The starting design is an antibody Fv, made of a VH and a VL chain, modelled against the helices and adjoining loops of acyl carrier protein.

Target: MSFEQRVKKVVAEQLDVSGDVDNNASFIDDLGADSLDTVELVMSLEEEFDCEIPDDQAENITTVQQAIDYVNNNL

Starting design: VH: QVQLQESGPGLVKPSQTLSLTCSFSGFSFPIGGIGAGWIRQPSGKGLEWLAYISPRGKTDYNPSLKSRLTISKDTSKNQVSLKITSVTAADTAVYFCARILLLTVAYWGQGTLVTVSS VL: DIQMTQSTSSLSASVGDRVTITCRASQRIDGELAWYQQKPGKAVKLLIYYASDLKSGVPSRFSGSGSGTDYTLTISSLQQEDFATYFCQQYDRLPLTFGQGTKLEIK

Predicted starting complex, target first:
């Protein structure tokens, strides 16, 4: 399974989103997340990919594509 | 260090409700943000998935037992619970609490034996 | 429902052997396959997910392969601590289903 597909599955599971998740979707504006949800989403991505995302980089992950880009560029 | 600990009655009489609780520890955030579930193993048999509860509380059940199962979370206690109504001898098994991520069981509890006997 | 079949229920081997355990899905599952190790008195451990990805902390002698319906777990040089029961699990779709298990015993 590609990193993109894995990221989208984590986002969908974490936020209870049905169907395909749009790459350009904002967690807060488009997927119904609040600030706690985004913290928990980042932690679930860290667990899925067995990595640690520094806080200053986690702040910049606000869309599905930004999460995909982080995983592709740092793993 | 992630740890899951089941707690259950040990012995349950037929037709009663089986109640199980799992305590989660070692996570960096409350279990409200964690997918969890229950799996069982009857003696000498394979593993059977029972229930899943999502980070936001959405539930999914094994359709073969669906009408008898209820999974819930108590985030204030870091606990996940399972109830099975109207138990029979077929419900005798070791019951495992599970941390479930992307429908894979990332962490398992040690298991707790429940025997259904009159 | 997707049935998972492990055709071998028990398998005898010696320390140092290369061991292969197989798992077949009744339908194509696109690599959404996990392997678990179960020992008496210990918590079940996730070894491999996505058919071939090793969980952190699992020794590199464990590997997974396969696609479609046919999957394998390989232990390249068996150690004393590897004697256990091994289960596959599909997670392509609900209900989640497990293989019957393969018990790996000392010869």
């Amino acid at each position: 399974m590609s990193f993109e597909q894995r990221v989208k599955k984590v986002v969908a599971e974490q936020l209870d989103v049905s169907g395909d998740v749009d790459n350009n979707a904002s967690f807060i504006d488009d997927l119904g997340a609040d600030s706690l949800d985004t913290v928990e989403l980042v932690m679930s991505l860290e667990e899925e990919f067995d990595c640690e995302i520094p806080d200053d980089q986690a702040e910049n992950i606000t869309t599905v594509q930004q999460a995909i880009d982080y995983v592709n560029n740092n793993l | 260090q992630v740890q899951l600990q089941e707690s259950g009655p040990g012995l349950v009489k037929p037709s009663q409700t089986l109640s199980l609780t799992c305590s989660f520890s070692g996570f960096s955030f409350p279990i409200g943000g964690i997918g969890a579930g229950w799996i069982r193993q009857p003696s000498g048999k394979g593993l059977e998935w029972l229930a899943y509860i999502s980070p936001r509380g959405k539930t999914d059940y094994n359709p073969s037992l669906k009408s008898r199962l209820t999974i819930s979370k108590d985030t204030s206690k870091n606990q996940v619970s399972l109830k099975i109504t109207s138990v029979t001898a077929a419900d005798t098994a070791v019951y495992f609490c599970a941390r479930i991520l992307l429908l894979t069981v990332a962490y398992w509890g040690q298991g707790t034996l429940v025997t259904v006997s009159s | 429902d997707i049935q998972m079949t492990q055709s071998t229920s028990s398998l005898s081997a010696s320390v140092g052997d290369r061991v292969t355990i197989t798992c077949r899905a009744s339908q194509r599952i696109d690599g959404e396959l996990a392997w678990y190790q179960q020992k008496p008195g210990k918590a079940v451990k996730l070894l491999i997910y996505y058919a071939s990805d090793l969980k952190s902390g699992v020794p590199s002698r464990f590997s997974g392969s396969g696609s479609g319906t046919d999957y394998t777990l390989t232990i390249s040089s068996l150690q004393q601590e590897d004697f256990a029961t091994y289960f596959c699990q599909q997670y392509d779709r609900l209900p989640l289903t497990f293989g019957q298990g393969t018990k790996l015993e000392i010869k």

All structures and binding effects described here are computed, and none has been measured. Residues are numbered sequentially along each chain, not by an antibody scheme.

In CDR-H3, VH Leu101 and Leu102 rest on the target's helices, while VH Arg99 pairs with target Glu47. VH Arg56 reaches target Leu15, Asp16, Gly32 and Asp37, and VH Phe29 lies against target Glu40 and Met43. VL meets target Met1, Arg6, Lys9, Glu48 and Asp50. Each variant is made from the best design so far, called the working design, and compared with it.

## Variant 1: VH 99 and 102

Q: What is the verdict on VH arginine 99 to lysine with VH leucine 102 to valine?

A: Beneficial, by prediction, and both edits are kept. VH Lys99 preserves the salt bridge to target Glu47. The smaller VH Val102 still sits on target Lys9 and Val10, but gives up leucine's contacts with Glu13 and Glu48, including a backbone hydrogen bond to Glu13. These losses do not explain the gain, and neither edit can be credited alone.

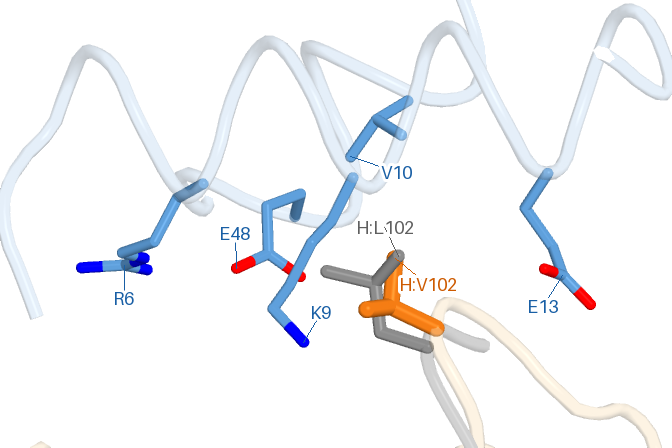
VH leucine 102 to valine, with the old side chain gray, the new one orange, and target Arg6, Lys9, Val10, Glu13 and Glu48 blue. In every panel, a dashed line is a polar contact in that particular model; the text follows the consensus of the predictions, so the two can differ.

## Variant 2: VH 52

Q: Does VH tyrosine 52 to glutamine weaken or strengthen association with the target?

A: It is predicted to weaken it. The tyrosine lies against target Glu13 and hydrogen-bonds to it, whereas glutamine makes no lasting contact. VH Val102 regains its backbone bond to Glu13, but this apparently cannot replace the broad surface of the ring.

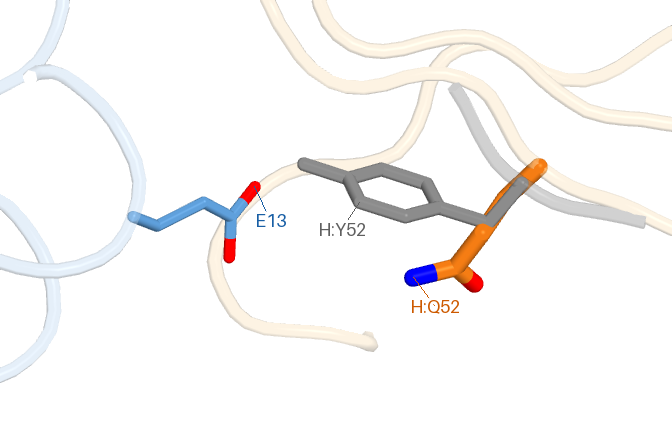
VH tyrosine 52 to glutamine, beside target Glu13.

## Variant 3: VL 32 and 50

Q: Is VL glutamate 32 to valine with VL tyrosine 50 to arginine affinity-enhancing, affinity-reducing or affinity-neutral?

A: Strongly affinity-reducing, as computed. In the working design, VL Glu32 touches target Met1 and pairs with Lys9, while VL Tyr50 rests on target Met1, Arg6 and Glu48, hydrogen-bonding to the last. The variant cannot be placed reliably, so its contacts are unknown. Removing an acid and adding a base near target Arg6 and Lys9 plausibly spoils the charge match.

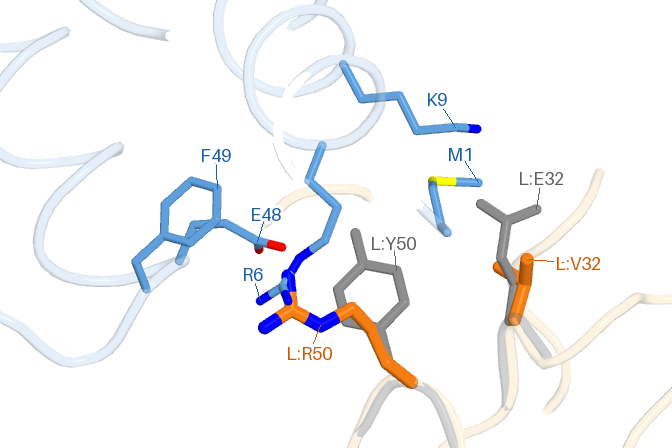
VL tyrosine 50 to arginine and glutamate 32 to valine, overlaid on the earlier pose near target Met1, Arg6, Lys9 and Glu48.

## Variant 4: VH 28 and 33

Q: Would you expect VH serine 28 to proline with VH glycine 33 to arginine to help the binder engage?

A: No, the pair is expected to hinder engagement greatly. Either residue at VH 28 only grazes target Met43. VH Arg33 forms salt bridges with target Asp34 and Asp37 and touches Leu36 and Glu40, but glycine's backbone hydrogen bond to target Gln14 is gone. A bulky arginine or a rigid proline may distort the loop at a cost the new contacts cannot repay.

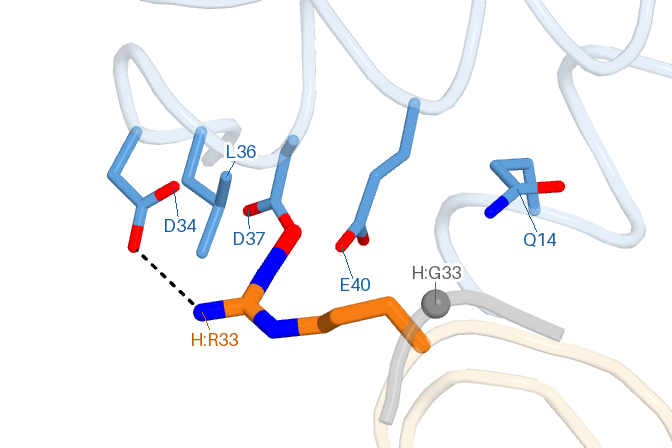
VH glycine 33 to arginine, with target Gln14, Asp34, Leu36, Asp37 and Glu40.

## Variant 5: VH 102 and VL 54

Q: A colleague asks whether VH valine 102 to glutamate with VL leucine 54 to histidine makes binding poorer or better. What is your opinion?

A: Predicted binding is far poorer, and no trustworthy pose emerges. VH Val102 had covered target Lys9 and Val10, while VL Leu54 only brushed target Asp50. Placing a carboxylate against nonpolar Val10, near target Glu48, is probably costly, though the histidine may contribute too.

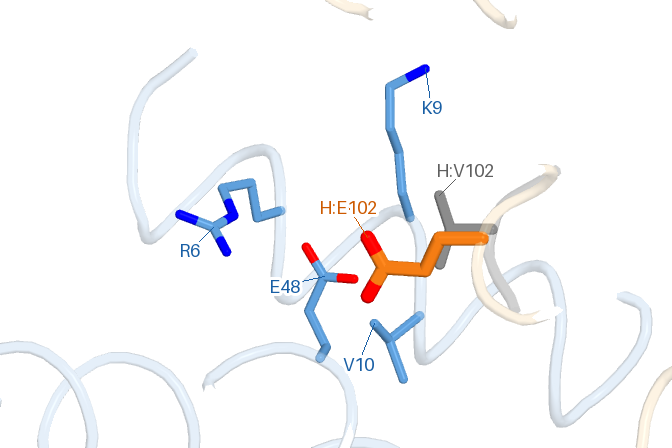
VH valine 102 to glutamate, overlaid on the earlier pose with target Arg6, Lys9, Val10 and Glu48.

## Variant 6: VL 91

Q: What is the verdict on VL tyrosine 91 to histidine?

A: Beneficial in the prediction, so it joins the working design. Tyrosine at this CDR-L3 position has no steady target contact, and histidine only just reaches target Lys9. Meanwhile VH Val102 recovers its backbone hydrogen bond to target Glu13. The smaller ring may act indirectly, by letting CDR-H3 settle.

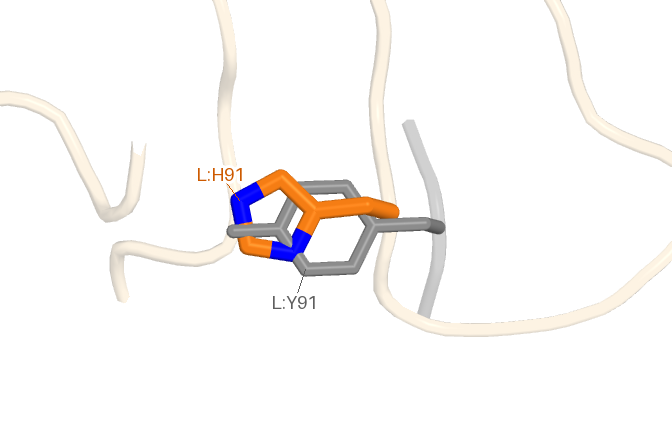
VL tyrosine 91 to histidine, with no target residue close enough to draw.

## Variant 7: VH 30 and VL 55

Q: Does VH proline 30 to serine with VL lysine 55 to arginine weaken or strengthen the association?

A: It weakens the modelled association. Neither residue at VH 30 holds a target contact. VL Lys55 lightly touches target Glu47 and Asp50, and arginine loses even that despite carrying the same charge. Such small contact changes leave the cause uncertain.

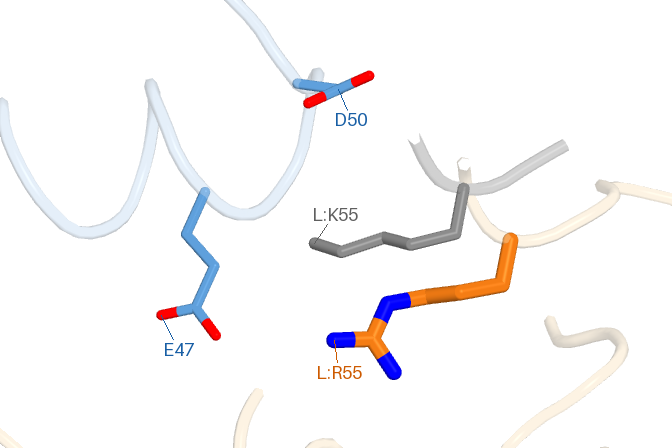
VL lysine 55 to arginine, near target Glu47 and Asp50.

## Variant 8: VH 60 and VL 55

Q: How would you categorise the effect on affinity of VH aspartate 60 to tyrosine with VL lysine 55 to arginine?

A: Sharply affinity-reducing, by prediction. VH Tyr60 gains only a glancing contact with target Asp16, and VL Arg55 again loses touch with the target. VL Tyr50 picks up target Lys9 but drops its hydrogen bond to Glu48. New hydrogen bonds join the VH Val102 backbone to target Lys9 and VL Tyr49 to target Arg6. The reshuffling suggests a less favorable seating.

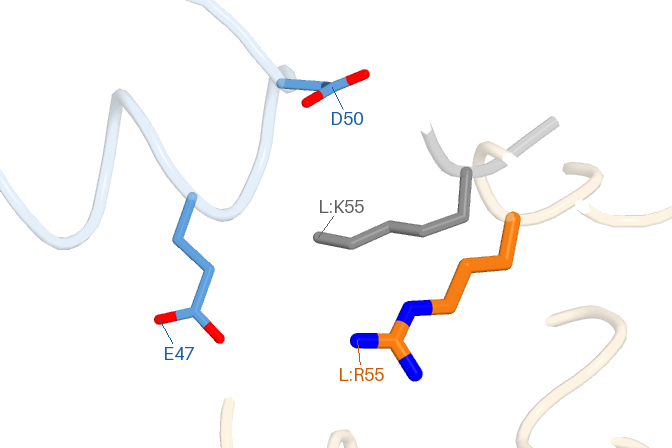
VL lysine 55 to arginine in this variant, with target Glu47 and Asp50.

## Variant 9: VH 56

Q: Would you expect VH arginine 56 to leucine to help engagement?

A: No, it is predicted to hinder it severely. Leucine still lies against target Leu15 and Asp16. It cannot, however, reproduce arginine's salt bridge to target Asp37 or its hydrogen bonds to the backbone of Leu15 and Gly32. As the only edit, it suggests that these polar links supply much of the position's value.

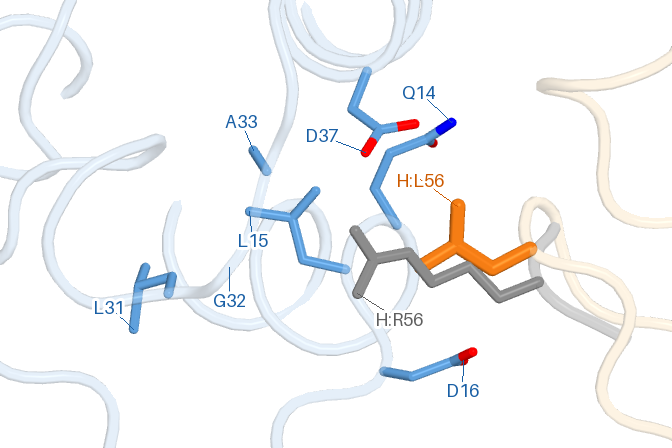
VH arginine 56 to leucine, with target Leu15, Asp16, Gly32 and Asp37.

## Variant 10: VH 56 and VL 56

Q: My colleague and I disagree over how VH arginine 56 to lysine with VL serine 56 to asparagine compares with the working design. What do you think?

A: It is computed to bind more poorly. VH Lys56 keeps the packing and the salt bridge to target Asp37, but not the bonds to the target backbone. VL Asn56 retains a backbone hydrogen bond to target Asp50 and adds packing there, and VL Lys55 gains a salt bridge to it. The likeliest cost is arginine's flat guanidinium group, which can bond to several partners at once, although the edits are not separated.

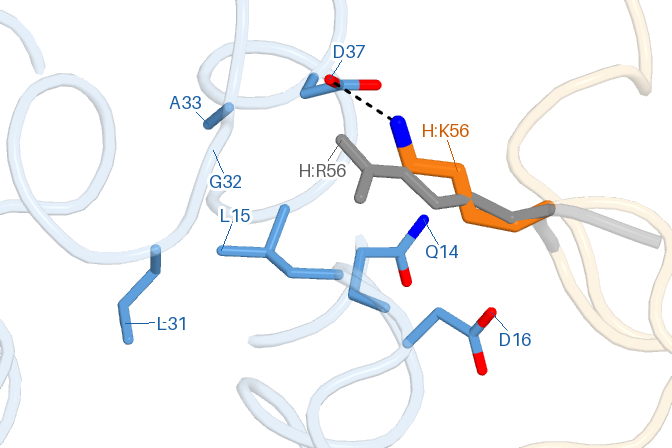
VH arginine 56 to lysine, with target Leu15, Asp16, Gly32 and Asp37.

## Variant 11: VH 33 and 99

Q: What is the verdict on VH glycine 33 to lysine with VH lysine 99 to glutamate?

A: Highly detrimental, as predicted, with no dependable pose. Previously the VH Gly33 backbone bonded to target Gln14, and VH Lys99 paired with target Glu47. Glutamate would presumably repel that partner, and lysine may crowd the space at VH 33. Either could account for the result.

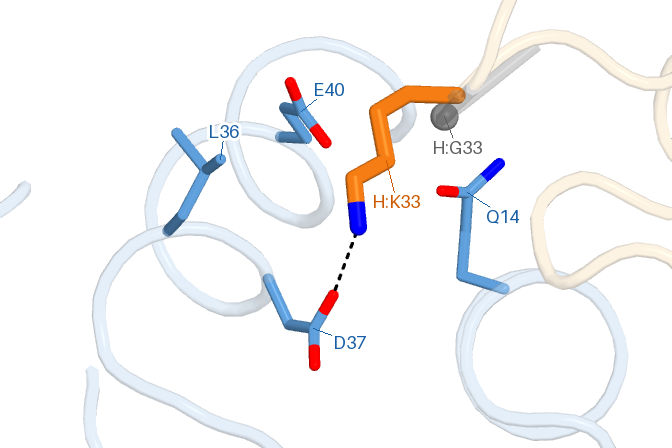
VH glycine 33 to lysine, with target Gln14, Leu36, Asp37 and Glu40.

## Variant 12: VH 30

Q: Does VH proline 30 to threonine weaken or strengthen the association?

A: Neither, to judge by the prediction, and the edit is not kept. Both residues lack a stable target contact, so the position seems to tolerate some change.

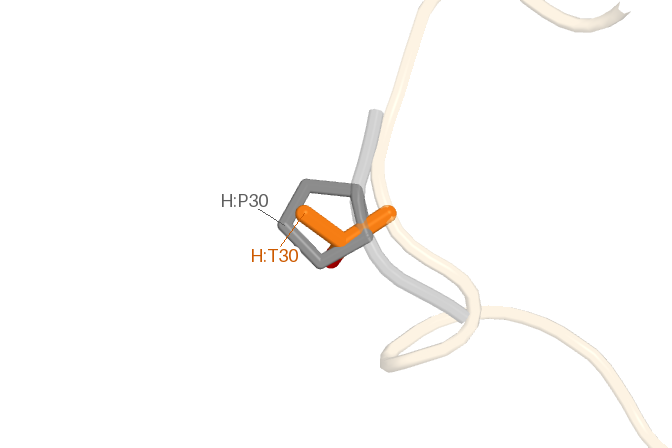
VH proline 30 to threonine, with no target residue within drawing range.

## Variant 13: VH 28 and VL 50

Q: Is VH serine 28 to phenylalanine with VL tyrosine 50 to aspartate affinity-enhancing, affinity-reducing or affinity-neutral?

A: Strongly affinity-reducing in the model. VH 28 still only skims target Met43. VL Asp50 gains a salt bridge to target Arg6, but forfeits the tyrosine's packing and puts a negative charge beside target Glu48, formerly a hydrogen-bond partner. A neutral ring probably suits this mixed-charge patch better than either charge does.

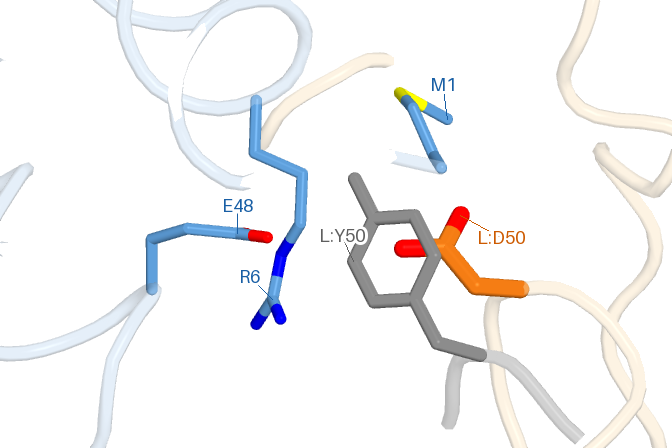
VL tyrosine 50 to aspartate, with target Met1, Arg6 and Glu48.

## Variant 14: VH 29 and 56

Q: Would you expect VH phenylalanine 29 to asparagine with VH arginine 56 to tryptophan to help engagement?

A: No, modelled engagement is far worse, and the binder adopts a different pose. VH 29 leaves target Glu40 and Met43 to touch Glu13 and hydrogen-bond with Ala12, Asp16 and Val17. VH Trp56 lies against target Glu47, with none of arginine's network. Losing both original footholds may be why the binder moves.

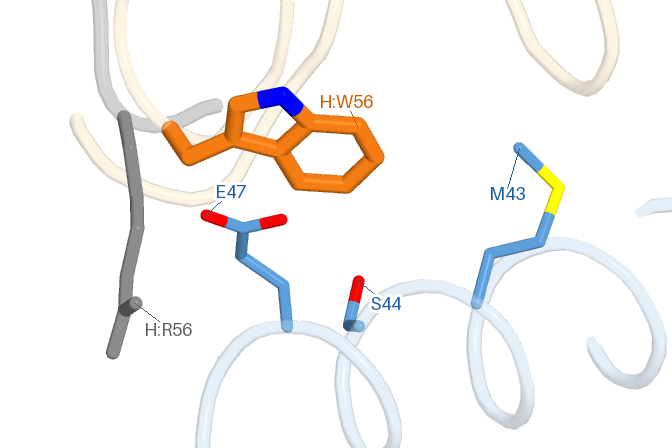
VH arginine 56 to tryptophan, with the old binder overlaid on the new pose near target Met43, Ser44 and Glu47.

## Variant 15: VH 30 and 55

Q: A colleague would value your opinion on VH proline 30 to lysine with VH proline 55 to alanine. Is binding poorer, stronger or comparable?

A: Poorer, according to the prediction. VH 30 remains out of steady contact, while VH Ala55 scarcely reaches target Gln14, on which proline rested. VH Tyr52 and VL Tyr50 lose their hydrogen bonds to target Glu13 and Glu48, respectively, although VH Lys58, Val102 and Leu103 gain contacts. Since VH 30 tolerates threonine, the loss of proline's packing and rigidity at VH 55 is the likelier cause.

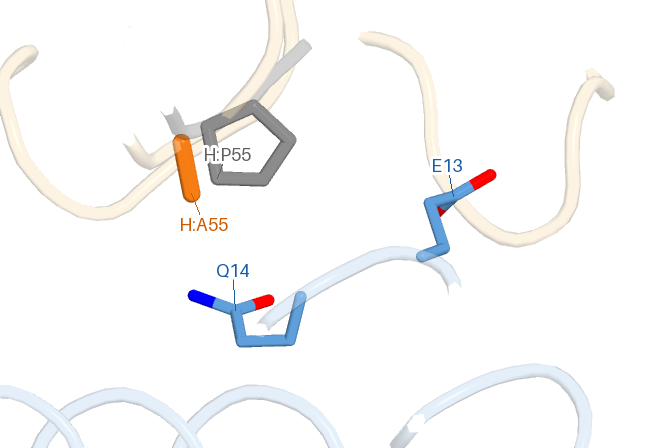
VH proline 55 to alanine, beside target Glu13 and Gln14.

## Variant 16: VH 29 and VL 49

Q: What is the verdict on VH phenylalanine 29 to arginine with VL tyrosine 49 to asparagine?

A: Beneficial, as computed, and both edits are carried forward. VH Arg29 stays against target Met43 while adding a salt bridge to Glu40 and hydrogen bonds to Ser44 and the Glu40 backbone. Its long stem and charged tip seem well matched to this partly oily, partly acidic surface. In the framework, VL Asn49 gives up tyrosine's bond to the target Glu48 backbone. Elsewhere, VL Lys55 gains a salt bridge to target Asp50, and VH Tyr52 loses its hydrogen bond to target Glu13. The credit belongs to the pair.

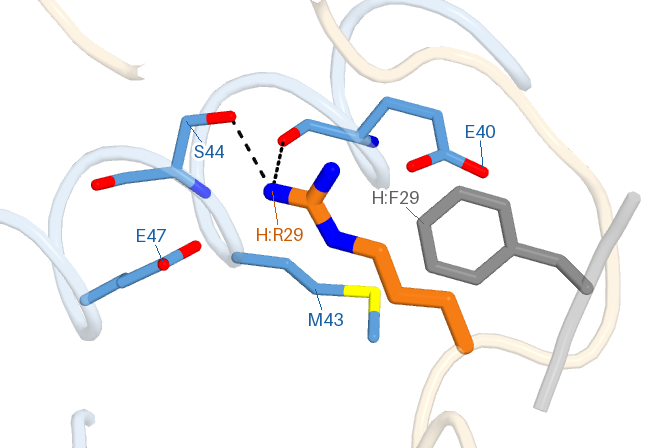
VH phenylalanine 29 to arginine, with target Glu40, Met43, Ser44 and Glu47.

## Variant 17: VH 101

Q: Does VH leucine 101 to isoleucine weaken or strengthen the association?

A: It is predicted to weaken it. Leucine spans target Glu47 and Glu48, whereas isoleucine covers only Glu47. The two are the same size, so branching nearer the backbone probably makes the poorer fit. A new hydrogen bond from VL Ser56 to target Asp50 does not compensate.

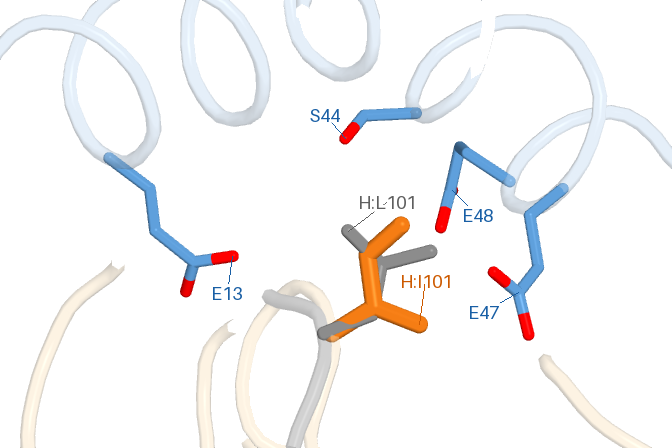
VH leucine 101 to isoleucine, with target Glu13, Ser44, Glu47 and Glu48.

## Variant 18: VH 57

Q: How would you categorise VH glycine 57 to aspartate: affinity-enhancing, affinity-reducing or affinity-neutral?

A: About affinity-neutral, by prediction, so it is not adopted. Neither residue makes a lasting target contact. VH Tyr52 regains its hydrogen bond to target Glu13 while VH Ser54 loses its bond to target Asp16, changes that may offset each other.

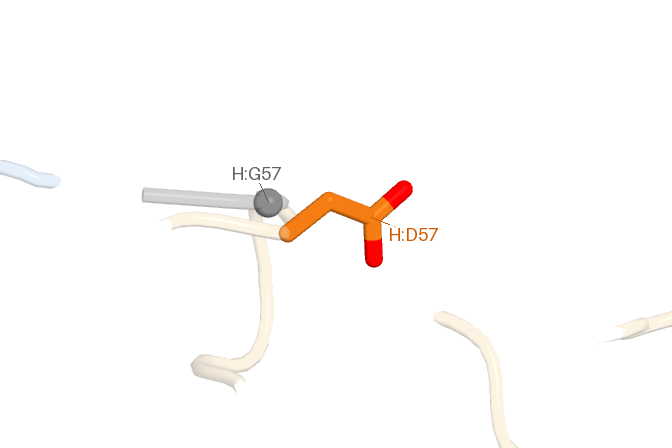
VH glycine 57 to aspartate, with no target residue near enough to show.

## The resulting design

The best design overall is variant 16. In VH it carries phenylalanine 29 to arginine, arginine 99 to lysine and leucine 102 to valine. In VL it carries tyrosine 49 to asparagine and tyrosine 91 to histidine. It is predicted to bind far better than the start, and its interface is modelled with confidence.

Final design: VH: QVQLQESGPGLVKPSQTLSLTCSFSGFSRPIGGIGAGWIRQPSGKGLEWLAYISPRGKTDYNPSLKSRLTISKDTSKNQVSLKITSVTAADTAVYFCAKILVLTVAYWGQGTLVTVSS VL: DIQMTQSTSSLSASVGDRVTITCRASQRIDGELAWYQQKPGKAVKLLINYASDLKSGVPSRFSGSGSGTDYTLTISSLQQEDFATYFCQQHDRLPLTFGQGTKLEIK

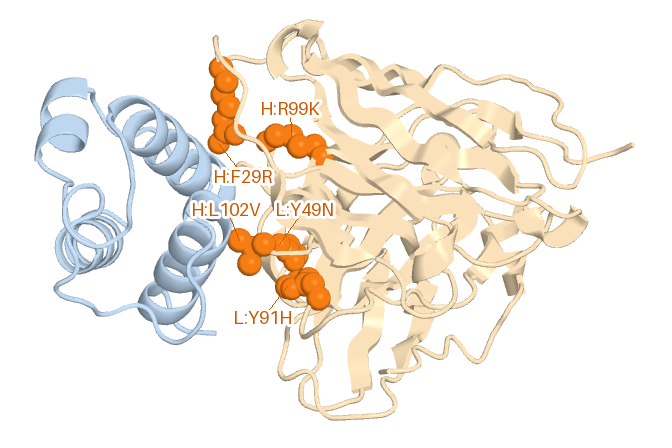
The whole final complex, with the target pale blue, the binder pale orange and the side chains that differ from the start as orange spheres.

## What this target wants

The predictions favor positive side chains facing the target's acids: VH Arg29 at Glu40, VH Arg56 at Asp37, VH Lys99 at Glu47 and VL Lys55 at Asp50. Arginine appears most useful where it can also bond to the target backbone. The target's basic Arg6 and Lys9 are met by acids, VL Asp53 and Glu32, with neutral VL Tyr50 spanning target Arg6 and Glu48.

For shape, the favored design has leucine at VH 101, a compact nonpolar valine at VH 102, tyrosine at VH 52 and histidine at VL 91. It also keeps VH Gly33 and Pro55 against target Gln14.

The predictions argue against replacing VH Arg56, removing the ring at VH 52 or shifting the branch at VH 101. Less directly, because those edits come in pairs, they disfavor acids at VH 99 or 102, either charge at VL 50, long side chains at VH 33 and arginine at VL 55. New salt bridges seem to be a poor trade when they displace well-fitted packing or backbone hydrogen bonds.